A protein surface that mixes exposed hydrocarbon with charged side chains poses an awkward problem. A binder gains by covering the greasy parts, but each charge it buries along the way loses water and needs a polar partner in return. The surface here belonged to an archaeal polymerase nucleotidyl transferase domain-containing protein, and the binder was a 118-residue nanobody.

Target sequence: MEIIERRKKERTRIIEEAREWVSTLGFRLTVILIGSYARGDFNLWSDVDILLVSDVFQGNPLNRLKMVNPPPGYEVIPVNTYEFLENMRKKNVLIQEASKHGIILRDDLNLAKHLKKTEEQ

Starting nanobody: EVQLVESGGGLVQPGGSLTLSCAASGFTFGVHLDAWYRQAPGKKRELVAAIMGKTLRRYMDSVKGRFTISRDNAKNSVYLQMNSLRAEDTAVYYCAREPLISSDDPSWGQGTLVTVSS

This is the structural model for those sequences.
């Protein structure tokens, strides 16, 4: 099996596993895969980086993480809609990564259109 | 409020290496982006590298493969390992921290000068 085909299969497997995990979350979400799996430059030690947007996330980030139960090897960034839009306004590295390489896994909040707008600019 | 202090700049020959450090104080643990920017005389400040969380990293194209950003949460410090330095890397390097949960602007350090010259 060629290294390129093995890497494509691994990326697809990770994306499908992430979609399955996301389907277990019982509140409204927009979920964006970012980082090395989204870019395709992952290795054996890469985490699955997830930008998780929901208005259930308020206050302390550690309390937000307790509201989700991510699989081992996941790095979750739990922001609310206000915080997501503020990062959009600032055009910071998080948003640049999400716009350029992000893979939308779920979009209950209808936020994907904002990422395409940032990419075009 | 967080305060950032850069160190590790200096004069180095082309092909050399330097490690920049950024010590944060007044920092609260949380979701934030740490970055290194640089500014050469007469040029706009540009992003060099950024880090968020454990593994999310981004580099400008011209430094990819030569520079490595890292973070040590126990020491509340951010590092930039610069290898294979070139004359065009000469600039004042700034550390920045941007909170992702508030509307606050980034906090900036004072800068540390890196000069790559024979």
């Amino acid at each position: 099996m060629e290294i390129i085909e093995r890497r494509k299969k691994e990326r697809t497997r990770i994306i499908e596993e992430a979609r399955e995990w996301v389907s277990t979350l019982g509140f409204r979400l927009t979920v964006i895969l970012i980082g090395s799996y989204a870019r395709g430059d992952f290795n054996l030690w890469s985490d699955v980086d997830i930008l998780l947007v929901s208005d259930v996330f308020q206050g302390n980030p550690l309390n937000r993480l307790k509201m989700v139960n991510p699989p081992p090897g996941y790095e979750v960034i739990p922001v609310n809609t206000y915080e997501f839009l503020e990062n959009m306004r600032k055009k910071n590295v998080l948003i640049q990564e999400a716009s350029k390489h992000g893979i939308i896994l779920r979009d209950d909040l209808n936020l994907a259109k904002h990422l395409k707008k940032t990419e075009e600019q | 409020e967080v305060q950032l202090v850069e160190s590790g700049g200096g004069l180095v020959q082309p092909g050399g290496s330097l490690t920049l450090s950024c010590a944060a104080s007044g920092f609260t643990f949380g979701v934030h982006l740490d970055a290194w920017y640089r500014q050469a005389p007469g040029k706009k400040r540009e992003l060099v590298a950024a880090i968020m969380g454990k593994t999310l990293r981004r580099y400008m194209d011209s430094v990819k493969g030569r520079f490595t950003i890292s973070r040590d949460n126990a020491k509340n410090s951010v590092y930039l390992q610069m290898n294979s330095l070139r004359a065009e890397d000469t600039a004042v390097y700034y550390c920045a921290r941007e909170p992702l949960i508030s509307s606050d602007d980034p906090s900036w350090g004072q800068g540390t000068l890196v000069t790559v010259s024979s």

Every structure and outcome described here was computed, and none was measured. Residues are numbered sequentially along each chain, with no antibody scheme. Each step made one or more swaps in the template, meaning the best design so far.

The first step was S102H, in the binder's CDR3 loop. The starting design had no reliable placement on the target, so Ser102 had no assignable partners. Against the template, the variant tied on predicted affinity. It too could not be placed, leaving the role of the imidazole ring unknown, and serine stayed.

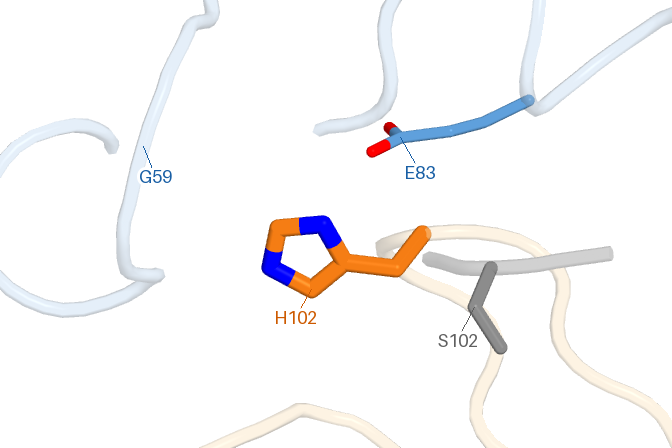
S102H is shown with target Gly59 and Glu83, with the old side chain in gray, the new one in orange and the target's residues in blue. In every panel, a dashed line is a polar contact in that particular model; a bond that most other predictions lack is treated as absent in the text.

T55Y/S102Y replaced two small hydroxyl-bearing residues, in CDR2 and CDR3, with large aromatic ones. Neither original had known contacts. Following these swaps, the target was predicted to be bound worse than by the template. The pose remained uncertain, so neither tyrosine could be singled out.

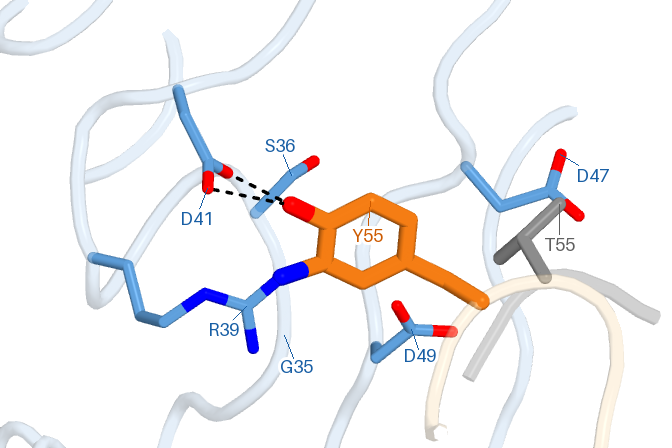
T55Y is shown with target Arg39, Asp41, Asp47 and Asp49.

L33K put a positive charge in CDR1 in place of Leu33, whose partners were likewise undefined. In the model, it appeared to impair binding. Lysine is costly to bury, but no trustworthy complex emerged to support that explanation.

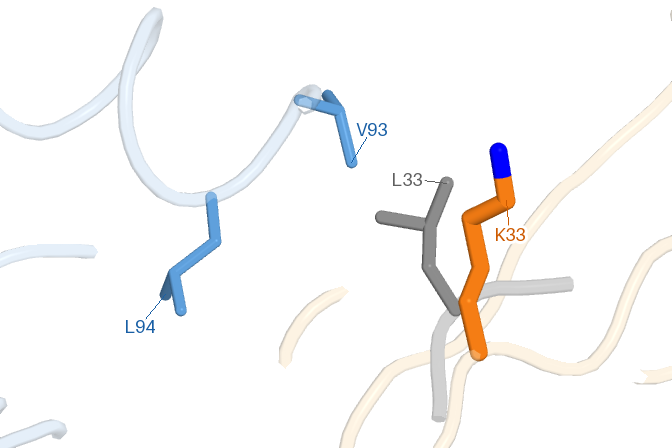
L33K is shown with target Val93 and Leu94.

L56G/I101F removed a CDR2 side chain and enlarged one in CDR3, both still without assigned contacts. The binder bearing this pair underperformed the template in the prediction. Its position was again unresolved, and the loss had no structural explanation.

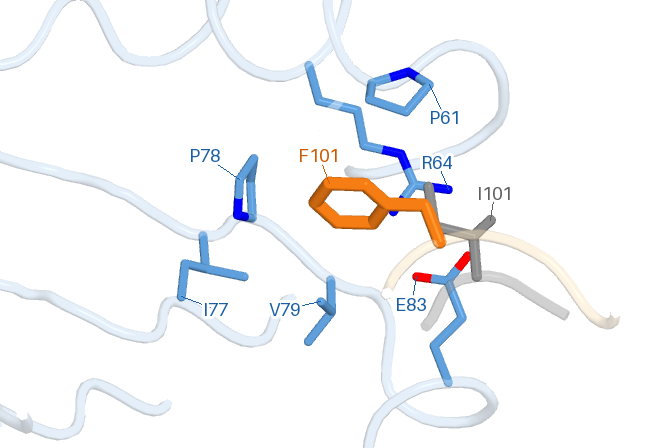
I101F is shown with target Pro61, Arg64, Val79 and Glu83.

M52L/I101L, also made on the unplaced starting design, introduced leucine in both CDR2 and CDR3. In this variant, predicted recognition of the target improved, and it became the template. A credible pose now appeared, with binder Leu52 against target Ile77 and binder Leu101 against target Pro61, Arg64 and Glu83. Arginine and glutamate have hydrocarbon stems beneath their charged tips, so both sites plausibly suited leucine. Either swap could have supplied the gain.

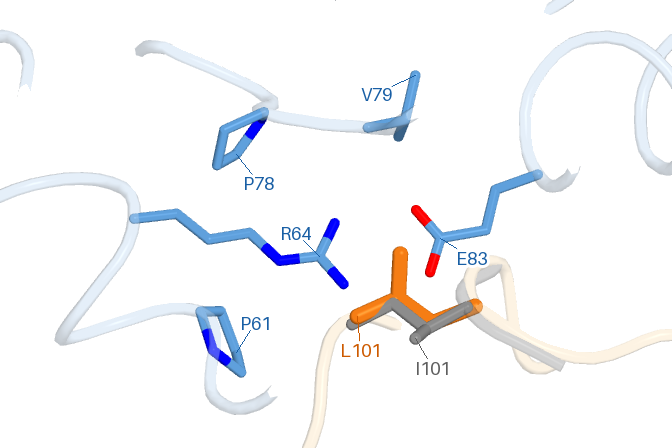
I101L is shown with target Pro61, Arg64, Val79 and Glu83.

G30R added a long, charged side chain in CDR1, where Gly30 had only grazed target Pro61. Against the template, the variant lost on computed affinity. Arg30 merely brushed target Leu62 and formed no salt bridge, so the loop may have given up glycine's flexibility for nothing in return.

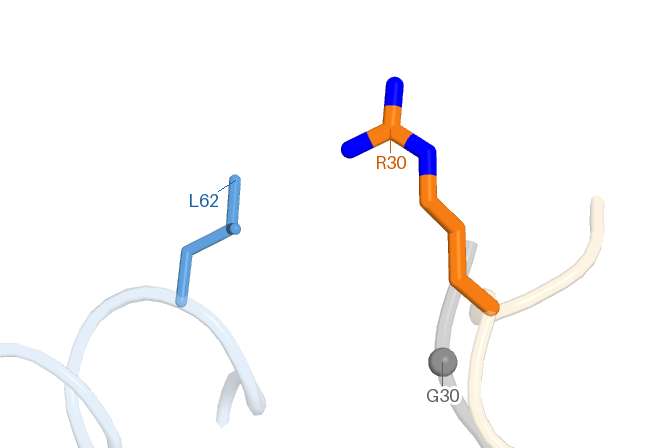
G30R is shown with target Leu62, the old binder overlaid on the new pose.

E98D shortened a CDR3 acid by one methylene. Glu98 had formed a salt bridge with target Lys90 and had both hydrogen-bonded to and rested against target Asn92. After the swap, the target was expected to be bound better than by the template, and Asp98 was carried forward. It kept the salt bridge and hydrogen bond, though not the packing, while binder Ser103 gained a backbone hydrogen bond to target Arg89. The shorter acid may have drawn the loop closer to the target.

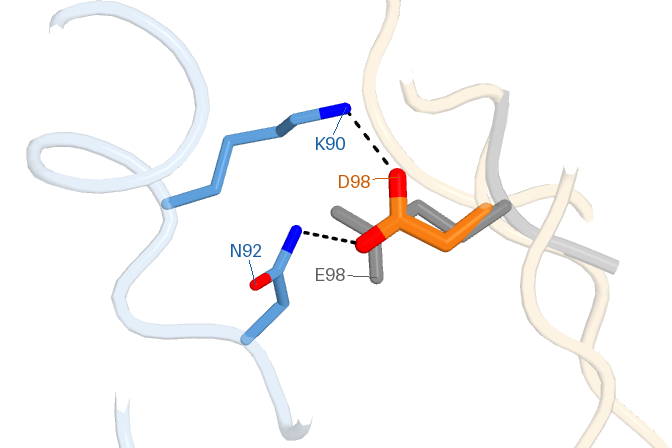
E98D is shown with target Lys90 and Asn92.

L100T changed a CDR3 leucine that lay against target Leu94 and made a backbone hydrogen bond to target Asn87. The swap appeared to impair modelled binding severely. Thr100 kept neither interaction and only skimmed target Glu83. Threonine is shorter and more polar, and losing the leucine's hydrophobic anchorage probably displaced the backbone as well.

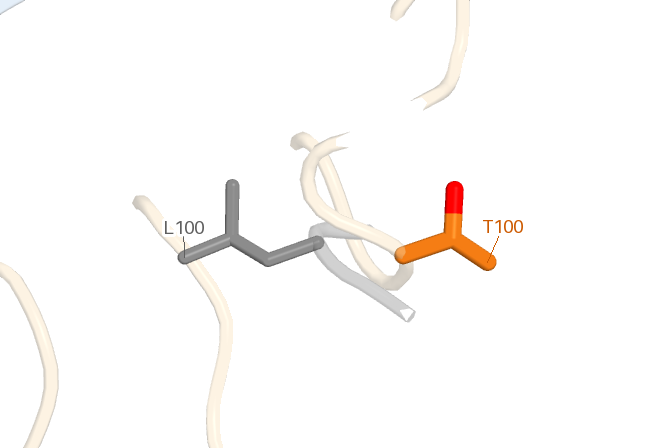
L100T is shown with the old binder overlaid on the new pose and no target residue near enough to draw.

L101M/S102Q altered the next two CDR3 residues. Leu101 had been nestled against target Pro61, Val79 and Glu83, while Ser102 lightly touched target Glu86 and Lys90. The binder bearing both was predicted to underperform the template. Met101 lay against Pro61 and Arg64, and Gln102 hardly reached Glu83 and Lys90. Binder Ser103 picked up target Tyr82, but backbone hydrogen bonds to target Arg89 and Lys90 vanished, as did the packing of binder Val31 on Pro61. Together, the longer side chains seem to have unseated the loop.

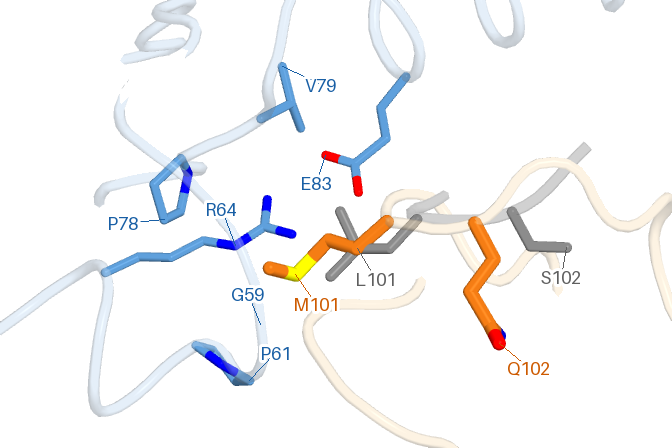
L101M/S102Q is shown with target Pro61, Arg64, Val79 and Glu83.

V31I/T55S added a methyl group's worth of bulk in CDR1 and removed as much from CDR2. Val31 had rested on target Pro61, and Thr55 had hydrogen-bonded to target Asp47, Asp49 and Glu75. Computed recognition improved over the template, and both swaps were kept. Ile31 reached target Pro78 as well as Pro61, while Ser55 preserved the threonine's contacts. The extra hydrophobic coverage is a plausible cause, although neither swap was tried alone.

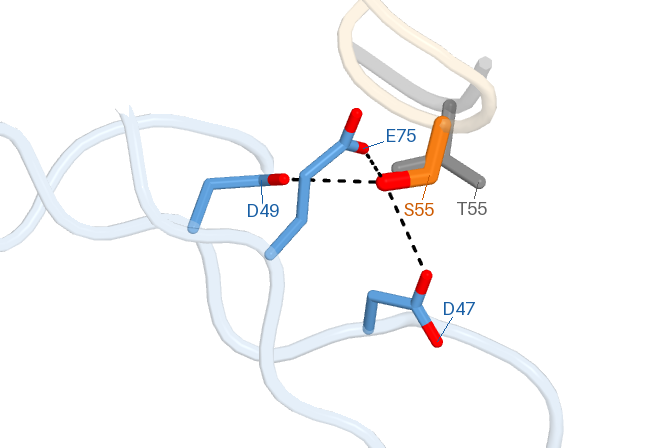
T55S is shown with target Asp47, Asp49 and Glu75.

R58K exchanged one base for another in CDR2, where Arg58 lay along target Val93 and Glu97 and formed a salt bridge with the latter. The variant tied with the template on predicted affinity, and arginine stayed. Lys58 reproduced those contacts, suggesting that a positive charge on a long stem was sufficient.

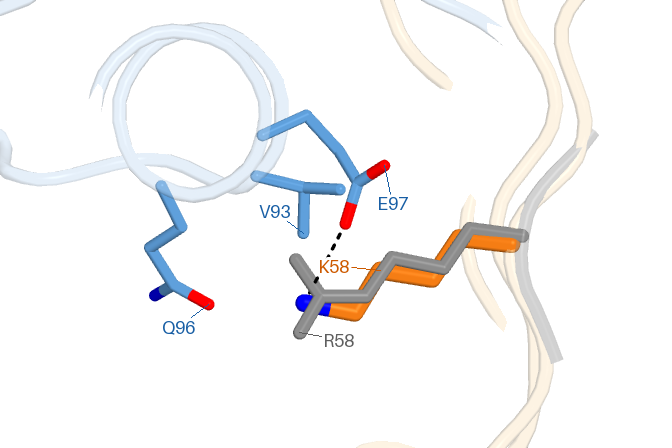
R58K is shown with target Val93, Gln96 and Glu97.

S102D placed an acid at Ser102, which by then made a backbone hydrogen bond to target Lys90. Following the swap, the target was predicted to be bound worse than by the template. Asp102 barely met Lys90, forming no salt bridge and losing the hydrogen bond, and binder Ile31 slipped off target Pro78. A nearby opposite charge does not guarantee pairing, and this carboxylate may instead have disturbed the loop's fit.

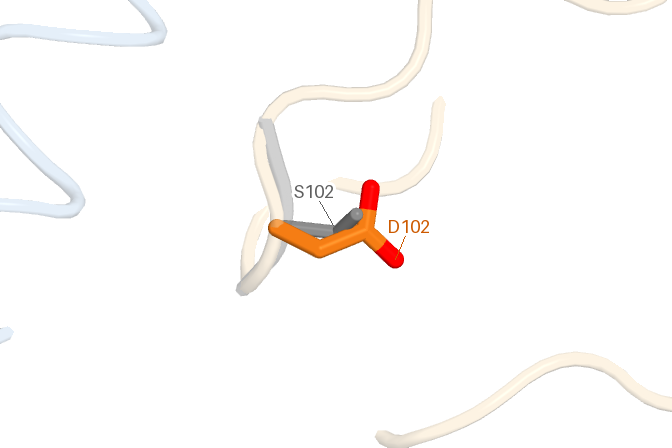
S102D is shown with no target residue near enough to draw.

K54H/L56R changed two CDR2 residues. Lys54 had made a salt bridge to target Asp47 and a backbone hydrogen bond to target Glu75, and Leu56 had leaned on target Ile34 and Asp49. The pair appeared to impair predicted binding greatly. His54 retained only a glancing contact with Glu75. Arg56 formed salt bridges with target Asp49 and Glu97, but both it and binder Arg58 sat near target Arg39, and binder Ser55 lost its hydrogen bond to Asp49. Repulsion and broken polar contacts probably outweighed the new bridges.

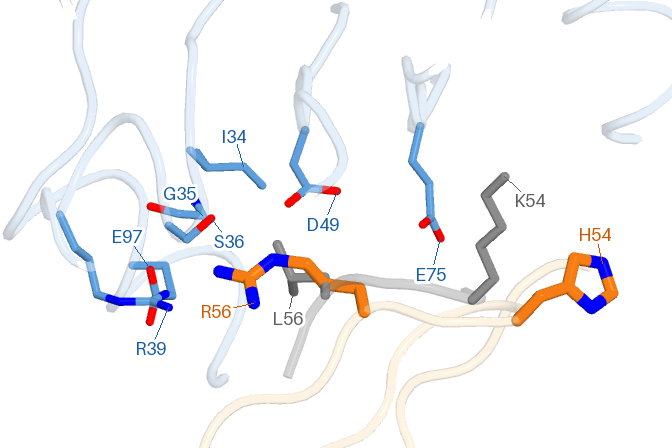
K54H/L56R is shown with target Ile34, Arg39, Asp49, Glu75 and Glu97.

G30L/L56R combined the same replacement of Leu56, the neighbour of target Ile34 and Asp49, with a swap at Gly30, on the fringe of target Pro61. In the prediction, this binder underperformed the template by a wide margin. Leu30 settled on Pro61, and Arg56 kept the leucine's packing and added a salt bridge to Asp49. However, binder Ser55 again lost its hydrogen bond to Asp49, along with its packing on target Asp47 and its backbone bond to target Glu75. The recurrence suggests that Arg56 competed with Ser55, though L56R was never isolated.

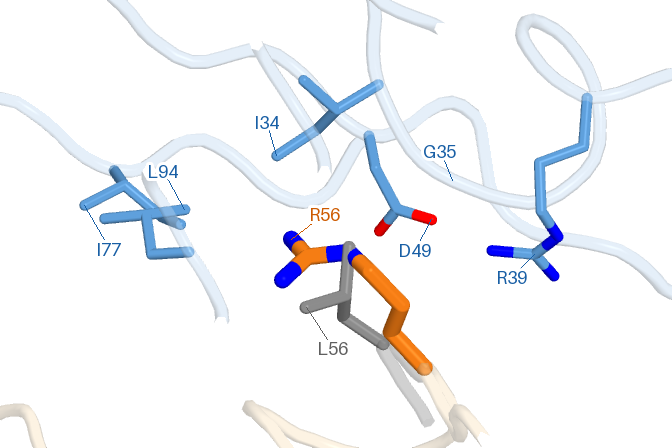
L56R is shown with target Ile34, Arg39, Asp49 and Ile77.

P99N removed a rigid ring from CDR3, where Pro99 made a backbone hydrogen bond to target Lys90. Modelled recognition was better than in the template, and the variant took its place. Asn99 kept that bond, and the gains came elsewhere: binder Leu33 packed against target Asn92, and binder Leu100 against target Asn87 and Leu94. Releasing proline's constraint probably let those leucines sit more snugly.

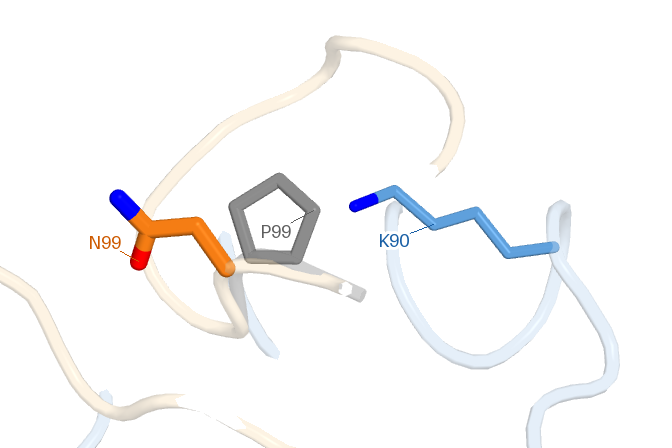
P99N is shown with target Lys90.

L100D/L101Y replaced both CDR3 leucines. Leu100 had engaged target Asn87 and Leu94, and Leu101 had covered target Pro61, Arg64 and Glu83. Against the template, the variant lost heavily on predicted affinity. It no longer had a dependable pose from which to read contacts. As with threonine earlier, a short polar residue may have been unable to anchor position 100, but the bulky tyrosine could also have contributed.

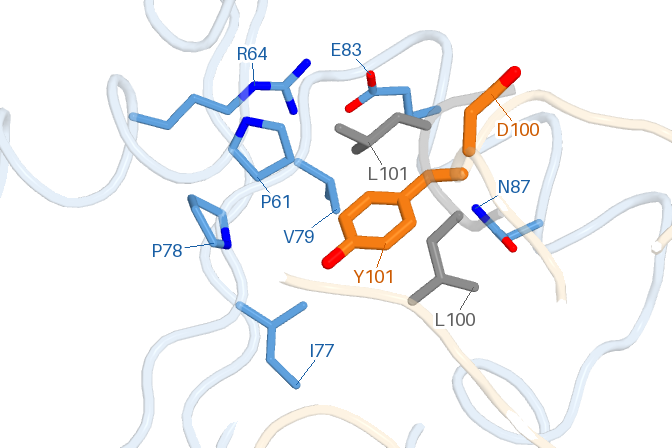
L100D/L101Y is shown with target Pro61, Arg64, Glu83 and Asn87.

L33I/G53L moved a side-chain branch in CDR1 and added bulk in CDR2. Leu33 had lain against target Asn92 and Val93, while Gly53 just reached target Glu75. With these swaps, the target was expected to be bound worse than by the template. Ile33 only brushed target Asn92 and Leu94, whereas Leu53 pressed on target Asp49, Glu75 and Ile77. Binder Leu52 shifted from Ile77 to target Val93, Leu94 and Glu97, and binder Ser55 lost its bond to Asp49. Crowding in CDR2, looser packing in CDR1 or both could account for the loss.

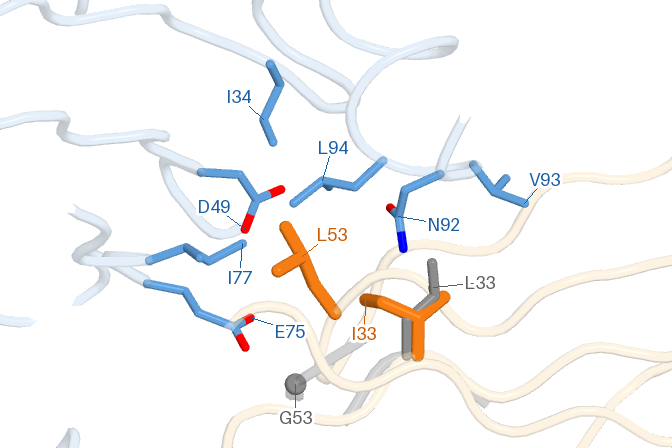
L33I/G53L is shown with target Asp49, Glu75, Ile77, Asn92 and Val93.

The best design overall carried V31I/M52L/T55S/E98D/P99N/I101L. It was predicted to bind far better than the starting nanobody, and its interface was modelled with confidence.

Final sequence: EVQLVESGGGLVQPGGSLTLSCAASGFTFGIHLDAWYRQAPGKKRELVAAILGKSLRRYMDSVKGRFTISRDNAKNSVYLQMNSLRAEDTAVYYCARDNLLSSDDPSWGQGTLVTVSS

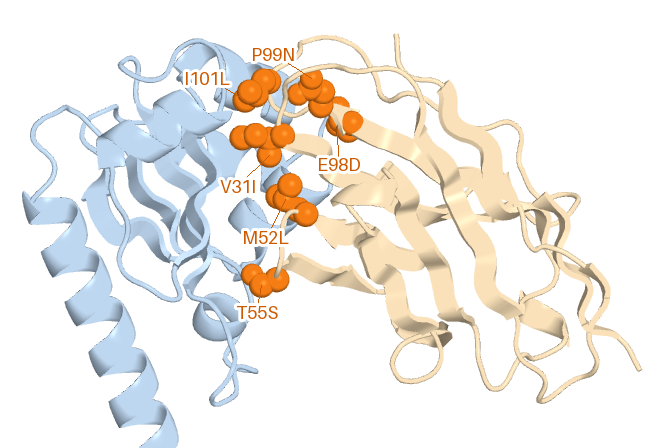
The whole final complex is shown with the target in pale blue, the binder in pale orange and the side chains that differ from the start as orange spheres.

The predictions favored medium-sized aliphatic side chains over this target's exposed hydrocarbon. Binder Leu100, on target Asn87 and Leu94, had the clearest support. It was joined by Leu101 on target Pro61, Arg64 and Glu83, Ile31 on target Pro61, Ile77 and Pro78, Leu52 on target Ile77, and Leu33 on target Asn92 and Val93.

For the polar contacts, they favored a small hydroxyl residue at binder position 55 among target Asp47, Asp49 and Glu75, arginine or lysine at 58 facing target Glu97, and a short acid at 98 facing target Lys90 and Asn92. Asparagine was preferred to proline at 99, and serine sufficed at 102, within a CDR3 that made backbone hydrogen bonds to target Asn87, Arg89 and Lys90.

The changes to avoid were polar residues at binder position 100, aspartate at 102, lysine at 33 and arginine at 30. On the weaker evidence of paired swaps, so were arginine at 56 and added bulk at 53, 55 or 101. Small adjustments that preserved existing hydrogen bonds fared better in the predictions than new contacts made at their expense.